# Antibody Fv variants against a fungal cyclin-dependent kinases regulatory subunit

The target is the cyclin-dependent kinases regulatory subunit from Fungi incertae sedis.

Target sequence: MSNSDQRAEDIAAHREEIYYSSRYSDDENEYRHVTLPKQIARWVPEGRLMSEEEWRDLGVQQSAGWEHYMIHAPEPHILLFRREKDYQLKYPNGKPKQSTSSTTTATKAGAVGGLAG

Starting Fv, with the heavy chain (HC) and light chain (LC) each numbered sequentially: VH: QVQLVQSGAEVKKPGASVKVSCKASGYTFINHIMHWVRQAPGQGLEWMGRIFANNGWTKYAPRLQDRVTMTRDTSTSTVYMELSSLRSEDTAVYYCARENDGVGLDYWGQGTTVTVSS VL: DVVMTQSPLSLPVTLGQPASISCKSSQSLLYVDREIDLHWFQQRPGQSPRRLIYKVSNRDSGVPDRFSGSGSGTDFTLKISRVEAEDVGVYYCMQSQHFPPTFGQGTRLEIK

The structures and binding effects described here are computed, so they are presumably sensible estimates, but none has been measured.

## CDR-H3 beside target Q88

Trial 1 makes the change HC N100E, which is predicted to be harmless but no help. The asparagine hydrogen bonds to target Q88. Glutamate keeps that bond, adds one to target S63 and forms a salt bridge with target R23. As the pose shifts, HC N54 gains a hydrogen bond to target Q61, and HC D101 trades its salt bridge with target R83 for one with R23. The extra contacts bring no clear advantage, and the starting design remains the current lead.

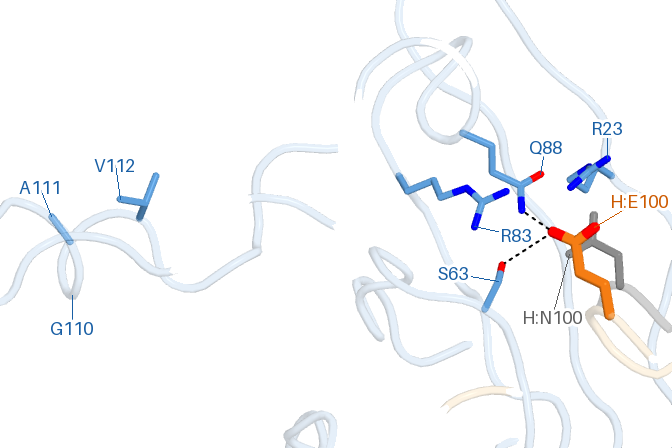
HC N100E is shown with the old side chain in gray, the new one in orange and target residues, including R23, S63, R83 and Q88, in blue. Dashes in these pictures mark polar contacts in a single prediction; the text counts only contacts that most of the models share.

Trial 2 tries HC N100I, and the modelled interface deteriorates severely. The Fv can no longer be placed reliably on the target, so there are no new contacts to interpret. Isoleucine's branched, nonpolar side chain cannot hydrogen bond to target Q88 and probably suits these polar surroundings poorly. The change is dropped.

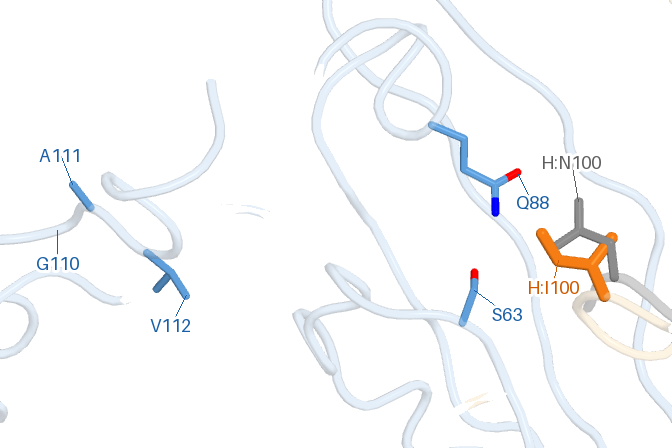
HC N100I is shown near target S63 and Q88.

## CDR-H2 and CDR-H1 around target Q61

In trial 3, HC F52Y is predicted to boost binding. Phenylalanine at this CDR-H2 position rests against target Q61. Tyrosine preserves that contact and, in a shifted pose, also lies against target R15. A ring with a polar tip plausibly suits a surface made of glutamine and arginine. This variant becomes the current lead.

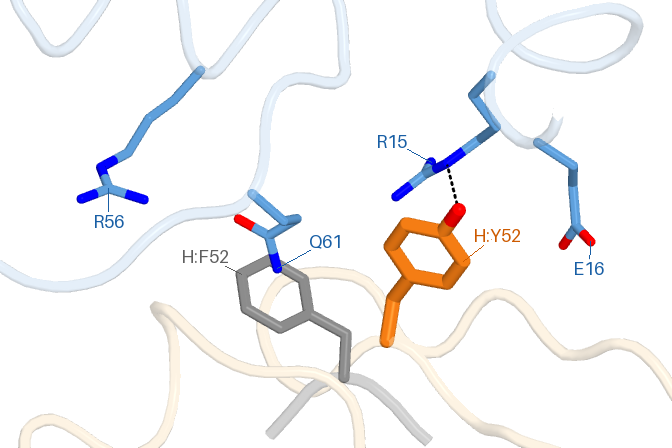
HC F52Y is shown among target R15, E16, R56 and Q61.

Trial 4 adds HC N31Y in CDR-H1, and the modelled interface improves. In the current lead, the asparagine touches target R56 and hydrogen bonds to it. Tyrosine gives up that bond but spreads across target R56, S63 and A64, and reaches E52 with a new hydrogen bond. The broader packing of the ring is a likely source of the gain. The change is carried forward with HC F52Y.

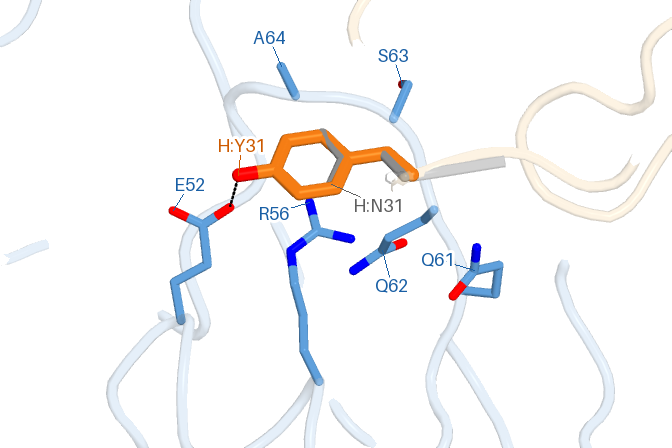
HC N31Y is shown with target E52, R56, S63 and A64.

## CDR-L2 and CDR-H3 against the target's loops

LC K55V, in trial 5, is predicted to diminish binding. This CDR-L2 lysine donates a hydrogen bond to the backbone of target Y20. Valine is short, has no side-chain donor and only grazes target S22. The pose also moves, and HC D101 loses its salt bridge with target R32, so part of the cost may arise on the other antibody chain. The lysine stays.

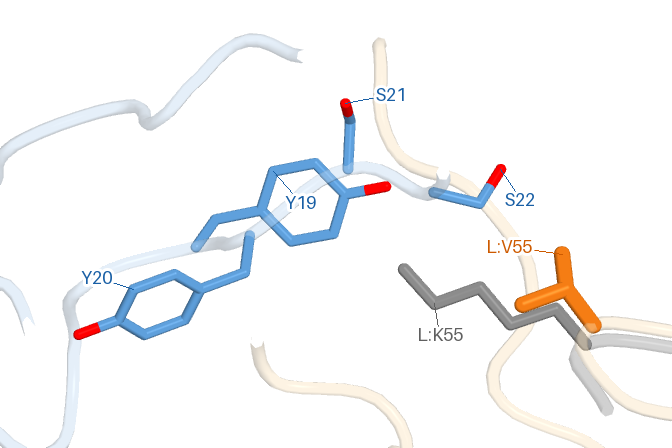
LC K55V is shown beside target Y19, Y20, S21 and S22.

Trial 6 introduces HC D101P, which is predicted to be very harmful. The CDR-H3 aspartate forms salt bridges with target R32 and R83 and hydrogen bonds to S63 and W66, while its backbone also bonds to R32. With proline, no dependable bound pose emerges. Proline removes both the carboxylate and the backbone NH and restricts the loop's shape, any of which could undo this network. The current lead keeps its aspartate.

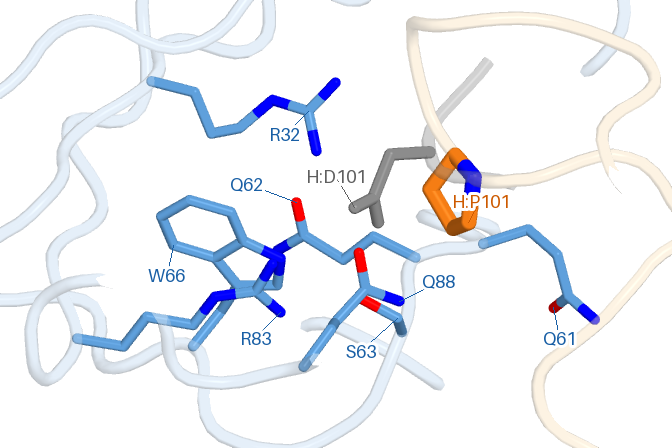
HC D101P is laid onto the earlier design's pose, near target R32, S63, W66 and R83.

## CDR-H1, CDR-H2 and CDR-L1 near target N93, Q61 and Y19

Trial 7 pairs HC Y27S with HC N54H, and the modelled interface deteriorates. HC position 27 hydrogen bonds to target N93 through its backbone with either side chain. At HC position 54, the asparagine's hydrogen bond to target Q61 gives way to a histidine that only brushes R56 and Q61.

The shifted pose adds contacts with target N93, G59 and Q62, but separates HC H32 from target S63 and HC Y52 from target R15. The lost Q61 bond is a plausible cause, although the two changes are not tested apart. Neither is kept.

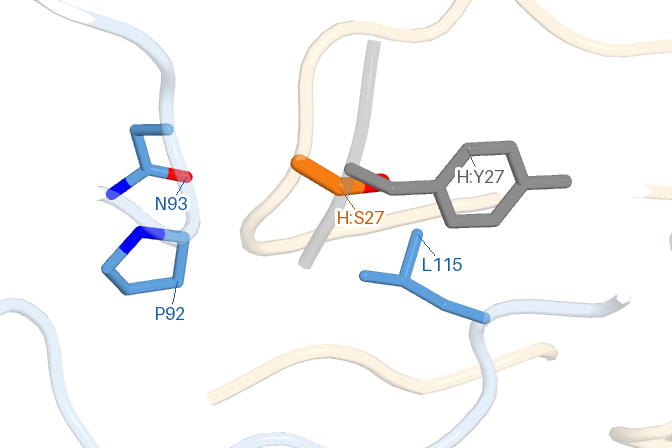
HC Y27S is shown with target P92, N93 and L115.

Trial 8 combines HC N55Y and LC R34V, a pair predicted to be harmful. HC N55 makes only glancing contact with target R15, whereas tyrosine hydrogen bonds to target D57 and the backbone of R56. At LC position 34, valine lies against target Y19 as arginine does.

The pose shifts, and HC T28 gains a bond to the backbone of target N93. As in trial 7, however, HC Y52 leaves target R15 and the bond from HC position 54 to target Q61 disappears. These losses may outweigh the new bonds, but neither change can be blamed alone. Both are discarded.

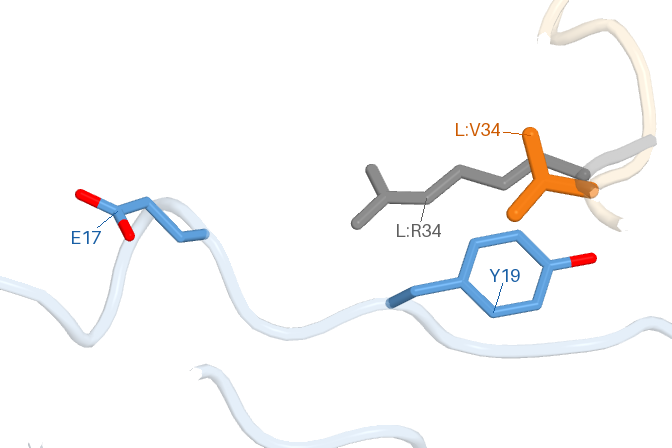
LC R34V is shown next to target E17 and Y19.

## Heavy-chain loops at target R23, R15 and N93

Trial 9 returns to CDR-H3 with HC N100D, which is predicted to be helpful. Aspartate exchanges the hydrogen bond to target Q88 for a salt bridge with R23. In the adjusted pose, HC D101 also pairs with target R23 and touches Q62, while losing its packing against R32 and its salt bridge with R83. HC T28 gains a bond to the backbone of target N93.

A second acid seems to suit this arginine-rich patch. Charge cannot be the whole explanation, because glutamate also reaches target R23 in trial 1 without benefit. The shorter side chain may fit better, or the changes adopted since then may matter. HC N100D joins the current lead.

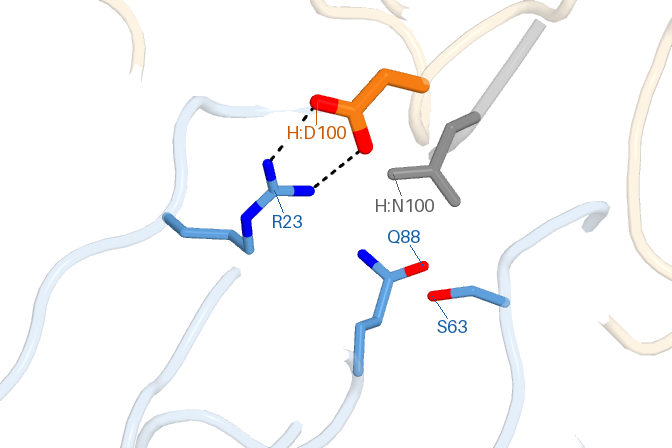
HC N100D is shown with target R23, S63 and Q88.

With HC T28I and HC N55D together in trial 10, the modelled interface improves. Isoleucine replaces threonine's hydrogen bond to the backbone of target N93 with packing against that residue. Aspartate turns a marginal contact with target R15 into a salt bridge. Charge pairing is an appealing explanation, but the isoleucine may contribute as well, and the trial cannot divide the credit. Both changes are carried forward.

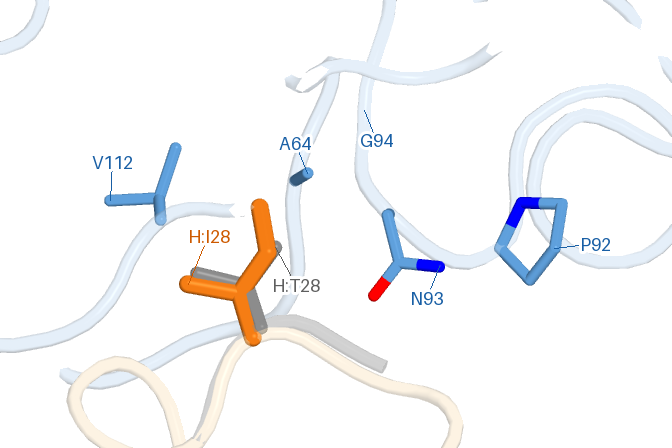
HC T28I is shown near target A64, P92, N93 and G94.

## Along CDR-H1 and CDR-L1

HC G26S, in trial 11, leaves predicted binding about the same. Glycine and serine both merely skim target P92 and N93. Although the pose shifts, the added hydroxyl finds no partner on the target, which suggests a peripheral position. The current lead is unchanged.

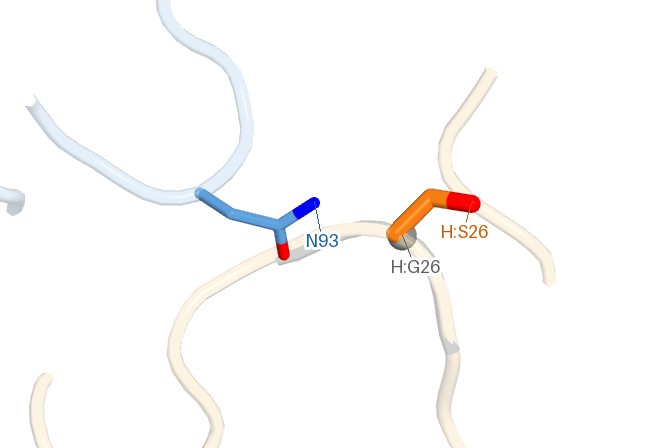
HC G26S is shown beside target N93.

Trial 12 makes the change HC Y31F, and the modelled interface holds steady. Both rings cover target R56, S63 and A64. The tyrosine's hydrogen bond to target E52, seen in trial 4, is already absent from the current lead. This supports the idea that the ring matters more here than the hydroxyl. Tyrosine is retained.

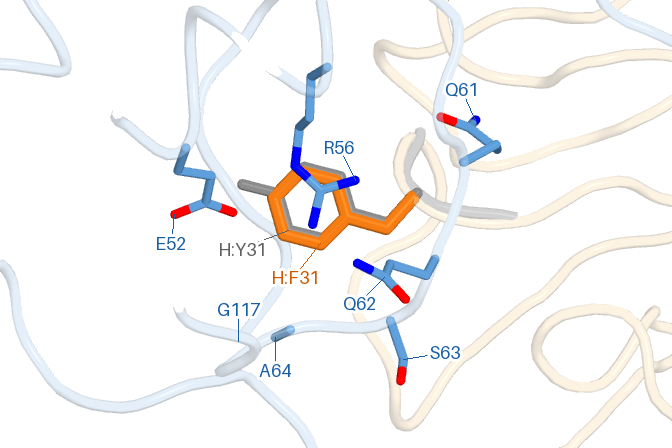
HC Y31F is shown with target E52, R56, S63 and A64.

In trial 13, LC R34F is predicted to be harmless, with no clear gain. Phenylalanine maintains the arginine's packing against target Y19 and also touches T35. Arginine, valine and phenylalanine all reach target Y19, so that contact appears not to need a positive charge. The change is not adopted.

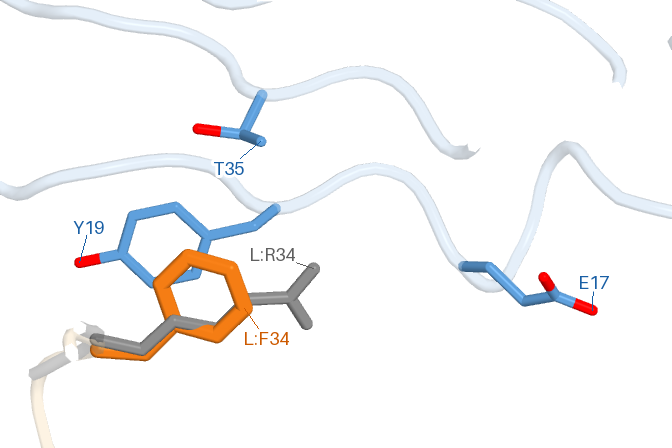
LC R34F is shown among target E17, Y19 and T35.

Trial 14 tests HC Y27F, which makes little difference to predicted binding. The hydrogen bond to target N93 comes from the binder's backbone and survives removal of the hydroxyl. HC H32 gains a backbone hydrogen bond to target Q61, without evident benefit. The current lead stands.

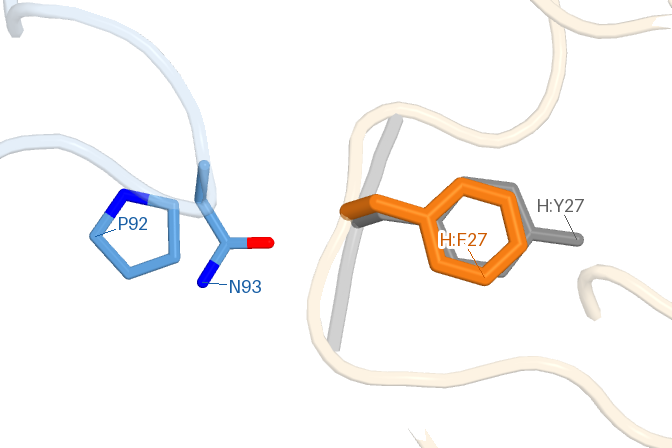
HC Y27F is shown next to target P92 and N93.

## The whole interface

The best design of the series is the one from trial 10, carrying HC T28I, N31Y, F52Y, N55D and N100D with the starting LC. Its interface is modelled with confidence, and it is predicted to be far better than the starting design.

Final sequence: VH: QVQLVQSGAEVKKPGASVKVSCKASGYIFIYHIMHWVRQAPGQGLEWMGRIYANDGWTKYAPRLQDRVTMTRDTSTSTVYMELSSLRSEDTAVYYCAREDDGVGLDYWGQGTTVTVSS VL: DVVMTQSPLSLPVTLGQPASISCKSSQSLLYVDREIDLHWFQQRPGQSPRRLIYKVSNRDSGVPDRFSGSGSGTDFTLKISRVEAEDVGVYYCMQSQHFPPTFGQGTRLEIK

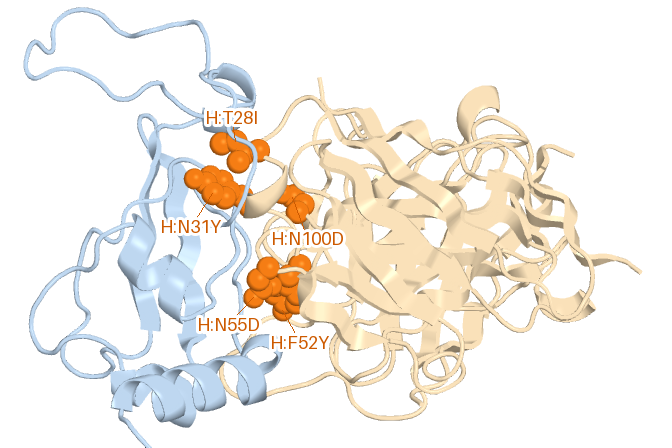
The whole final complex is shown with the target in pale blue, the binder in pale orange and the side chains that differ from the start as orange spheres.

The predictions favor short acidic side chains facing this target's arginines. HC D101 appears central, pairing with target R23 and R32 and hydrogen bonding to S63 and W66, while HC D100 adds a salt bridge to R23. In CDR-H2, HC R50 pairs with target E16 and HC D55 with target R15, though that aspartate is tested only alongside HC I28.

Around these charges, the predictions favor aromatic packing: tyrosine or phenylalanine at HC position 31, over target R56, S63 and A64, and tyrosine at HC position 52, against target R15 and Q61. LC K55 supplies a long hydrogen bond donor for the backbone of target Y20. HC W57 lies against target R15 and E16, and LC E35 bonds to target Y19 and S22, but neither is varied here. HC G26S, HC Y27F and LC R34F are tolerated without benefit.

The predictions argue most strongly against proline at HC position 101 and isoleucine at HC position 100. They also disfavor valine at LC position 55 and the paired changes that pull HC Y52 away from target R15. A new contact is best judged together with whatever the resulting pose gives up elsewhere.